An aspartate lay amid the binding site on ribonuclease VapC, on a helical surface shared with isoleucines and basic side chains. An 84-residue minibinder faced it, mainly through helices 3 and 4. All structures, gains, losses and ties described here were computed, not measured.

Target sequence: MIVDSSVFLAILLNEPESEQFRELLKENPVAVSAATVAESRIVLQSRGGTRLCDIFEAILIQVNAGVIPVDGNQARLASDAYQRFGRGSGSRARLNYGDCFSYALAITRDEPLLFKGDDFIHTDVRRVPSGR

Starting binder: MSVEERLRAAASPEVFQWVMDAVEEAYRAVERGEDKIDVGTRLLESLFDIQDELPNDTPADRARAQAIHDVVRDGQKRIAKMPQ

Computed backbone of the complex, before any changes:
Amino acid sequence: MIVDSSVFLAILLNEPESEQFRELLKENPVAVSAATVAESRIVLQSRGGTRLCDIFEAILIQVNAGVIPVDGNQARLASDAYQRFGRGSGSRARLNYGDCFSYALAITRDEPLLFKGDDFIHTDVRRVPSGR
Amino acid sequence: MSVEERLRAAASPEVFQWVMDAVEEAYRAVERGEDKIDVGTRLLESLFDIQDELPNDTPADRARAQAIHDVVRDGQKRIAKMPQ
Repeated sequence: MIVDSSVFLAILLNEPESEQFRELLKENPVAVSAATVAESRIVLQSRGGTRLCDIFEAILIQVNAGVIPVDGNQARLASDAYQRFGRGSGSRARLNYGDCFSYALAITRDEPLLFKGDDFIHTDVRRVPSGR
Repeated sequence: MSVEERLRAAASPEVFQWVMDAVEEAYRAVERGEDKIDVGTRLLESLFDIQDELPNDTPADRARAQAIHDVVRDGQKRIAKMPQ
């Protein structure tokens, strides 16, 4: 299961989906792009400083998350995804730069993506099944 | 040297015991069946409480702070491997 930054932000900022996401992270093997880790840490640093980033790192440890390097194939897929689904593309997906790396990793590994919100639902990425 | 030996060398006996008590309580909480994500977060919050009570002005203070962080990080990794 590939996990987008929106999931970690929901957990760390105590959004309504937090409890459901915590359970999914415990029940499934977790992989996350190194670019997603960077994005998540940048946002969390801005919202709650170094301590909030440390809690994020603790969660990655607790769920045994695989942090996957970004390679050239992923970089090209991320670029292509932005062209197809990015803001200004005409697509309803409206992916930002960071979203494209979660997308690229999910496509490259042929794994479903766990995310919050509507940005990915109009892409060709498979979604993590949810009972809710 | 183990993370625990480095902490013992860098901190007073009182600080050493405070950190080790927090780590050992976290292990007991997981053994009692508490959620590993919650326990790991609470252990890290204990680290914040400990660091808040200590000066961080000198190179020795910063070395102590790093030794405390390393013991807590090792404890978090151990918790991740414990049976739930």

Each trial mutated the reference, meaning the best binder so far, initially the starting design.

Trial 1 was A29S/F48H. Ala29 in helix 2 had no steady target contact, while Phe48 in helix 3 rested on target Arg51, Asp54 and Ile55. With both applied, predicted binding was greatly reduced. No reliable placement emerged, and the two effects could not be separated.

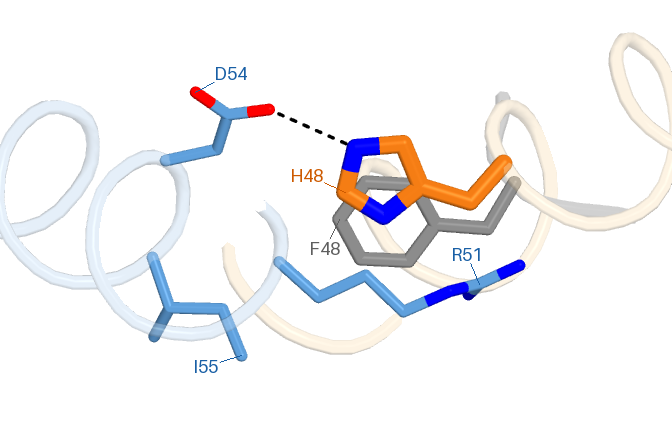
F48H beside target Arg51, Asp54 and Ile55, with the old side chain gray, the new one orange and target residues blue. In every panel, a dashed line is a polar contact in that particular model; the text goes by what most predictions agree on, which may be fewer bonds.

Trial 2, L44N, replaced a helix 3 leucine lying against target Asp54 and Ile55. The modelled complex seemed far more tightly bound, and this variant became the reference. Asn44 kept the Ile55 contact, and both it and binder His69 hydrogen-bonded to Asp54. A smaller side chain may have let polar groups reach the aspartate.

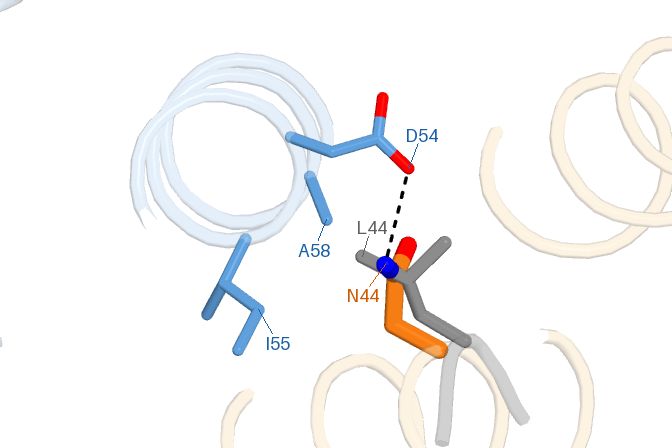
L44N beside target Asp54, Ile55 and Ala58.

Trial 3 made F48H alone, where Phe48 now touched target Arg51 and Ile55. This binder was predicted to stick far worse than the reference. It could not be placed confidently, suggesting that histidine did not replace the phenyl ring's packing in this background.

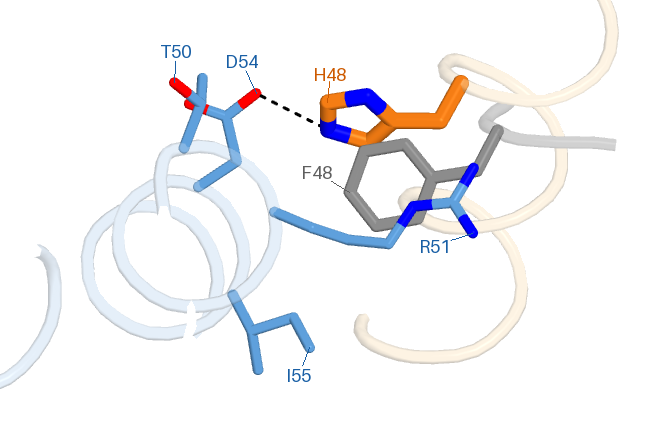
F48H beside target Thr50, Arg51, Asp54 and Ile55.

Trial 4, Q17E, changed a helix 2 glutamine with no lasting target contact. With it applied, predicted binding was roughly maintained, and the reference stayed. Glu17 also lay clear of the target, which probably explains the tie, although binder Ala80 lost contact with target Gln62.

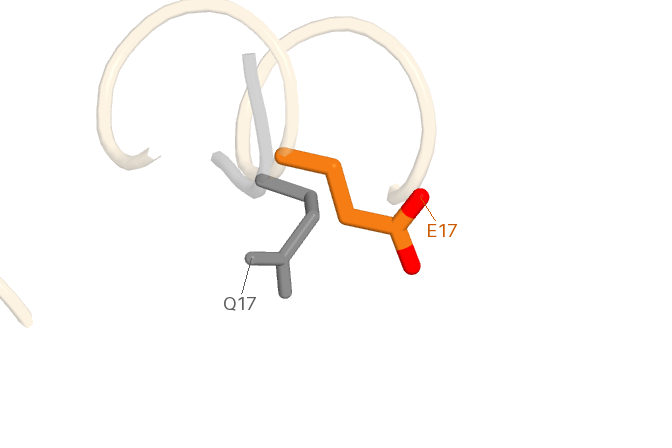
Q17E, with no target residue close enough to draw.

Trial 5, D35P, replaced a loop aspartate salt-bridged to target Lys26. The modelled complex seemed more loosely bound. Proline only grazed Lys26, and binder Ile37 and Ala80 left target Val63 and Gln62, respectively. Lost charge or a stiffer loop could be responsible.

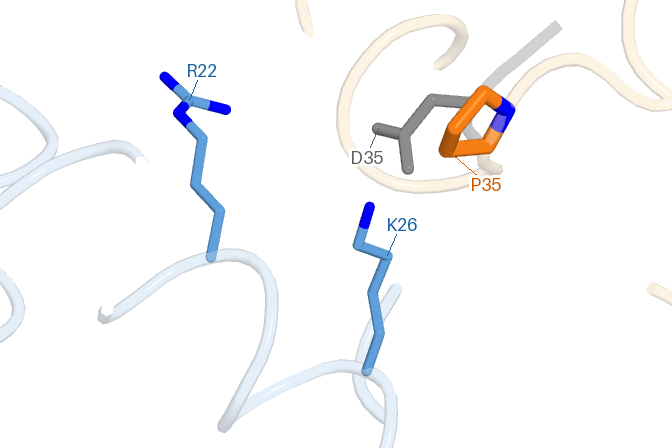
D35P beside target Arg22 and Lys26.

Trial 6 was E45N/F48H in helix 3. Glu45 had no steady partner, and Phe48 lay on target Arg51 and Ile55. This binder was expected to stick worse than the reference. Asn45 hydrogen-bonded to Arg51 and His48 to target Asp54, but binder Asn44 and His69 lost their bonds to that aspartate, perhaps through competition.

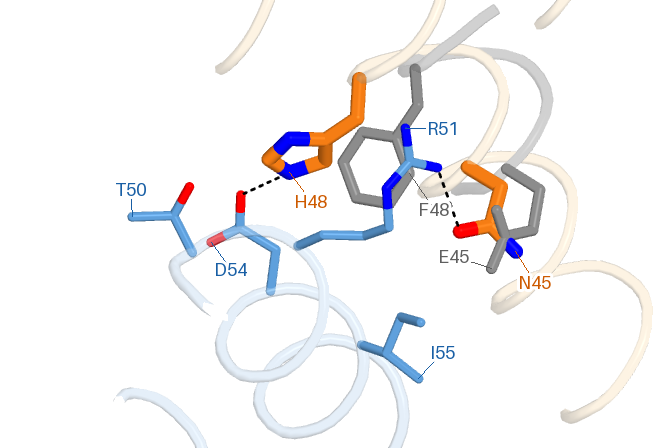
E45N/F48H beside target Thr50, Arg51, Asp54 and Ile55.

Trial 7, F48R/D52E, changed the same phenylalanine and a helix 3 aspartate paired with target Arg51. With both applied, computed binding fell sharply. No dependable pose was found. Arginine beside Arg51 might have been repelled, but neither mutation was tested alone.

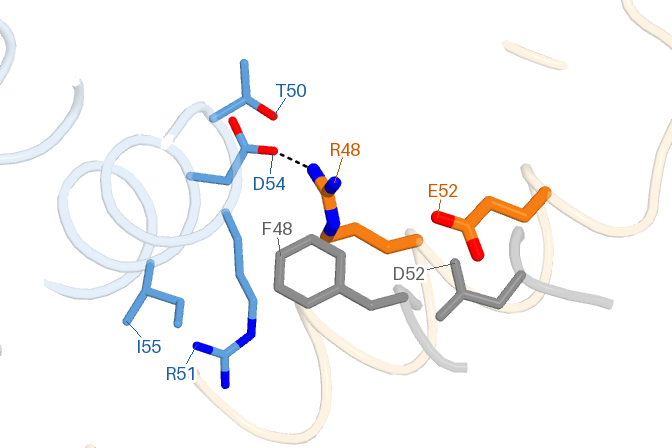
F48R/D52E beside target Thr50, Arg51, Asp54 and Ile55.

Trial 8, R73E, reversed the charge of a helix 4 arginine that bonded to the side chain and backbone of target Asp54 and leaned on Ile61. The modelled complex seemed looser. Glu73 made no steady contact, binder Asn44 shifted to the Asp54 backbone, and binder His69 lost its hydrogen bond. The arginine had probably helped organize this cluster.

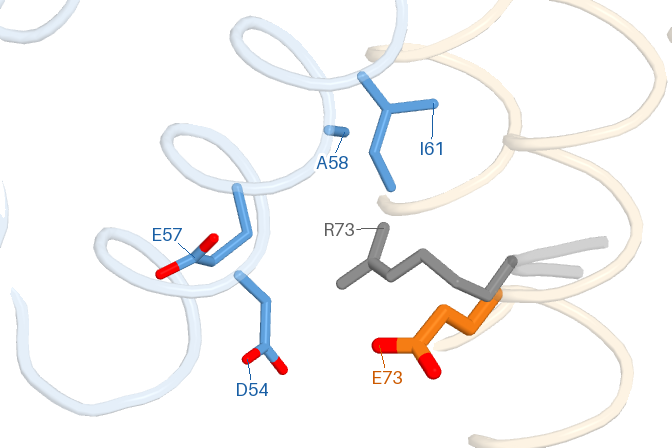
R73E beside target Asp54, Glu57, Ala58 and Ile61.

Trial 9, R73K, swapped that same partner of target Asp54 and Ile61 for lysine. This binder was predicted to stick far worse than the reference. Lys73 merely brushed Ile61, and the cluster rearranged as before. Arginine's reach and bonding geometry apparently mattered beyond charge, though the contacts did not explain why lysine fared worse than glutamate.

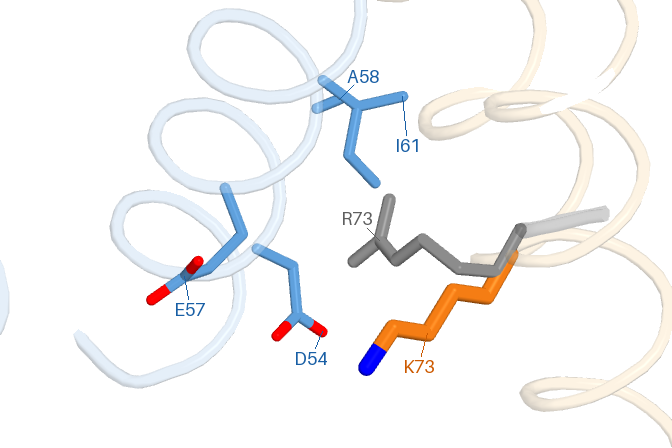
R73K beside target Asp54, Glu57, Ala58 and Ile61.

Trial 10, T41E, altered a helix 3 threonine lightly touching target Ile55 and Ile59. With it applied, predicted binding was much reduced. Glu41 reached target Arg22 for a salt bridge but also pressed against Ile59, where shielding a charge from water may have cost more than the bridge returned.

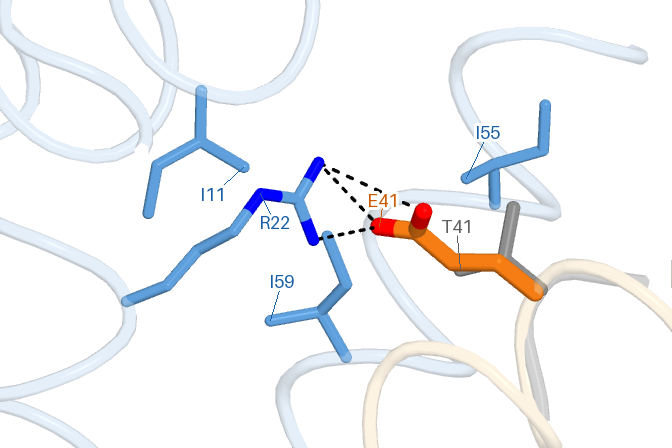
T41E beside target Ile11, Arg22, Ile55 and Ile59.

Trial 11 was D35L/I79M. Asp35 paired with target Lys26, and Ile79 in helix 4 skimmed target Gln62. The computed complex seemed far more loosely bound. Its arrangement was uncertain. Losing the salt bridge may have hurt, as with D35P, but the methionine's share was unknown.

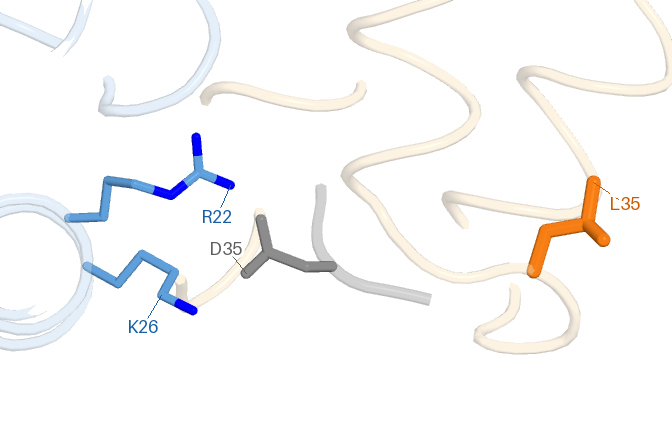
D35L laid onto the reference pose, beside target Arg22 and Lys26.

Trial 12 was N44Y/Q76F. Asn44 contacted target Asp54 and Ile55, while Gln76 in helix 4 made a backbone hydrogen bond to target Gln62. This binder was expected to stick much worse than the reference. It had no trustworthy pose, possibly because one or both rings crowded the interface.

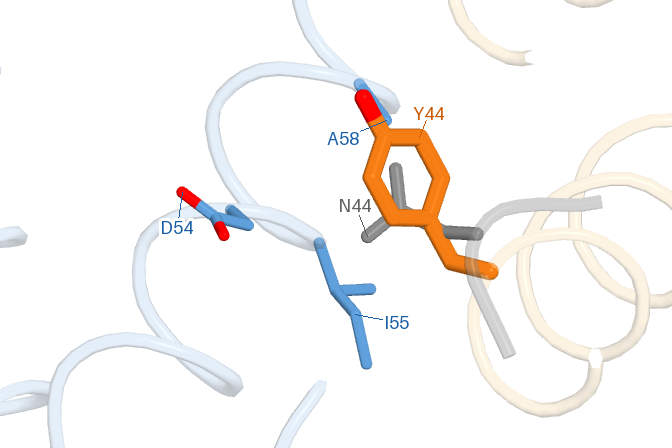
N44Y beside target Asp54, Ile55 and Ala58.

Trial 13 was K36S/F48E in helix 3. Lys36 grazed target Gln62, and Phe48 covered target Arg51 and Ile55. With both applied, predicted binding dropped steeply. No convincing placement resulted, so lost ring packing was only a plausible cause.

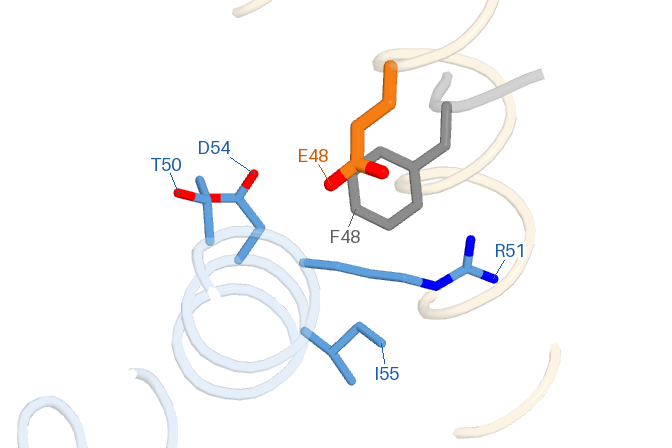
F48E beside target Thr50, Arg51, Asp54 and Ile55.

Trial 14, A80K, enlarged a helix 4 alanine nestled against target Ile61 and Gln62. The modelled complex seemed far looser. Lys80 added hydrogen bonds to target Gln62 and Asn64, but binder Asn44 and His69 lost theirs to the target's Asp54 side chain. The extra bulk may have shifted the binder.

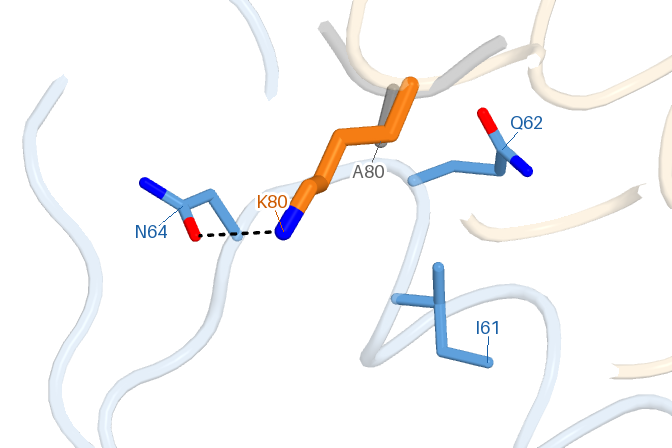
A80K beside target Ile61, Gln62 and Asn64.

Trial 15 was I37R/D38I, early in helix 3. Ile37 sat against target Arg22, Lys26 and Val63, and Asp38 was salt-bridged to Arg22. This binder was predicted to stick far worse than the reference. Its position was unresolved. Adding a positive charge while removing a negative one probably suited this basic patch poorly.

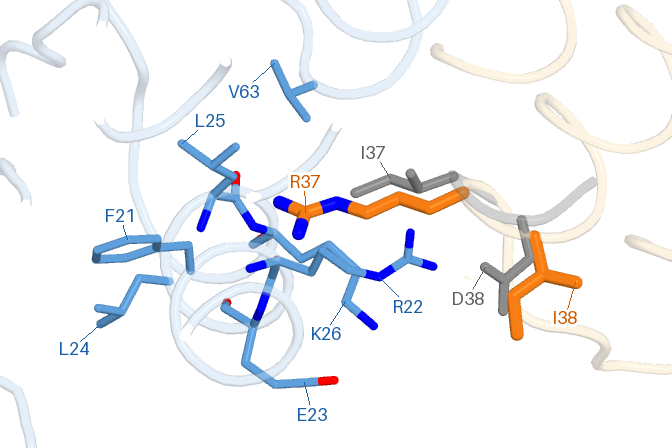
I37R/D38I laid onto the reference pose, with target residues including Arg22, Lys26 and Val63.

Trial 16 was N44V/F48H. Asn44 hydrogen-bonded to target Asp54, Phe48 touched target Arg51, and both met target Ile55. With the pair applied, predicted binding was enhanced, and this variant became the reference. Val44 lay against Asp54 and Ile55, while His48 bonded to Asp54 and rested on target Thr50 and Arg51. Binder Glu45 gained a salt bridge to Arg51, and binder Arg73 lost its bridge to Asp54. Since F48H alone had fared badly, valine presumably accommodated histidine by covering Ile55 without competing for the aspartate.

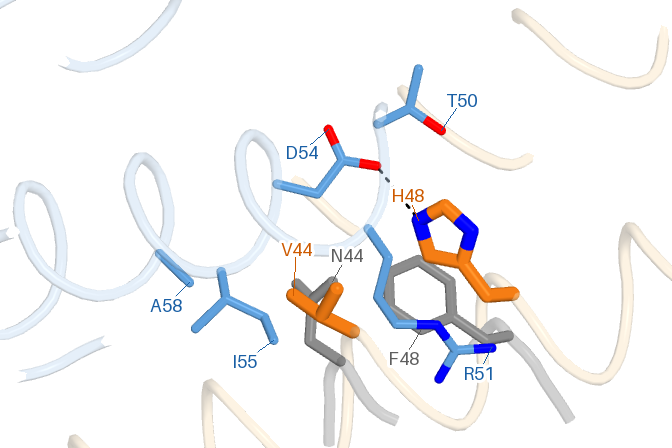
N44V/F48H beside target Thr50, Arg51, Asp54, Ile55 and Ala58.

Trial 17, Q76N, shortened a glutamine that now touched target Ala58 and Ile61 and hydrogen-bonded to Gln62. The modelled complex seemed more loosely bound. Asn76 kept the Ile61 and Gln62 contacts but missed Ala58, and binder Lys36 and Arg73 lost packing too. The longer side chain likely filled the space better.

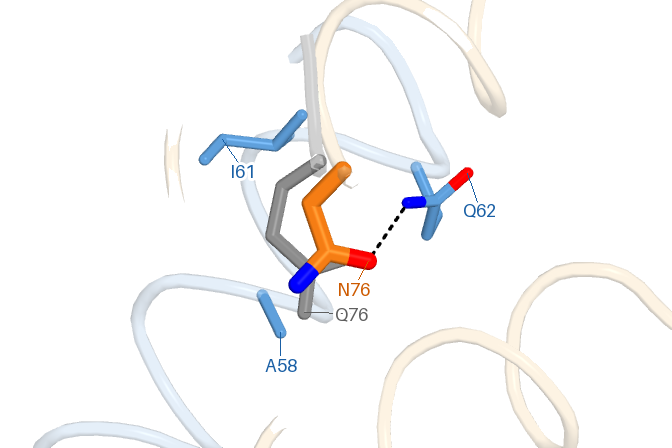
Q76N beside target Ala58, Ile61 and Gln62.

Trial 18, G40M, replaced a helix 3 glycine just within reach of target Ala58. This binder was expected to stick far worse than the reference. Met40 met target Ala58 and Gln62, but binder Ile37, His69 and Arg73 lost contacts with target Val63, Asp54 and Ile61, respectively. Methionine may have wedged the surfaces apart.

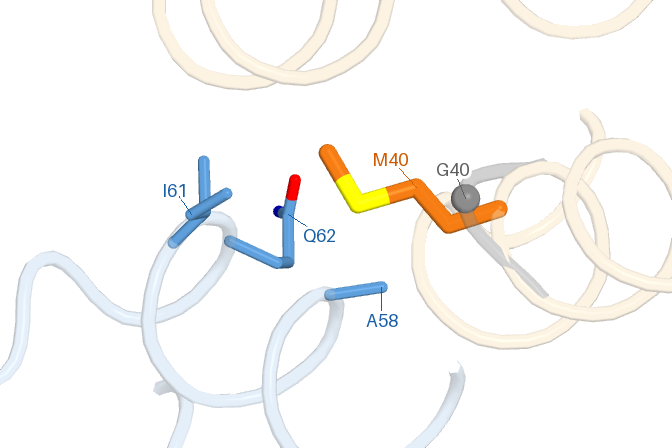
G40M beside target Ala58, Ile61 and Gln62.

The best design overall came from trial 16 and differed from the start by L44V/F48H. It ranked far above the starting binder, with a confidently predicted interface.

Final binder: MSVEERLRAAASPEVFQWVMDAVEEAYRAVERGEDKIDVGTRLVESLHDIQDELPNDTPADRARAQAIHDVVRDGQKRIAKMPQ

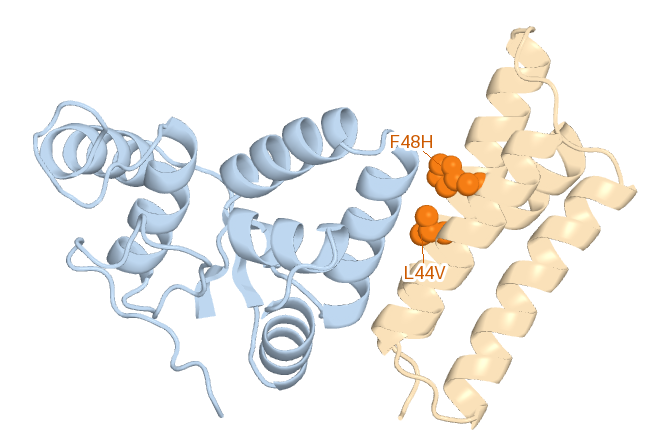
The whole final complex, with the target pale blue, the binder pale orange and side chains differing from the start as orange spheres.

Around target Asp54 and Ile55, the predictions favored a compact residue at binder position 44, chosen together with position 48. Valine with histidine did best, with His48 and His69 bonding to the aspartate and Glu45 pairing with target Arg51, whereas Asn44 did better alongside phenylalanine. At target Arg22 and Lys26, they favored acidic binder residues at 35 and 38 flanking hydrophobic Ile37. Along target Ala58, Ile61 and Gln62, they favored the long side chains of binder Arg73 and Gln76 and the small Gly40 and Ala80. They argued against bulk at 40 or 80, glutamate at 41, proline at 35 and shorter substitutes at 73 or 76, even where a mutation added contacts of its own.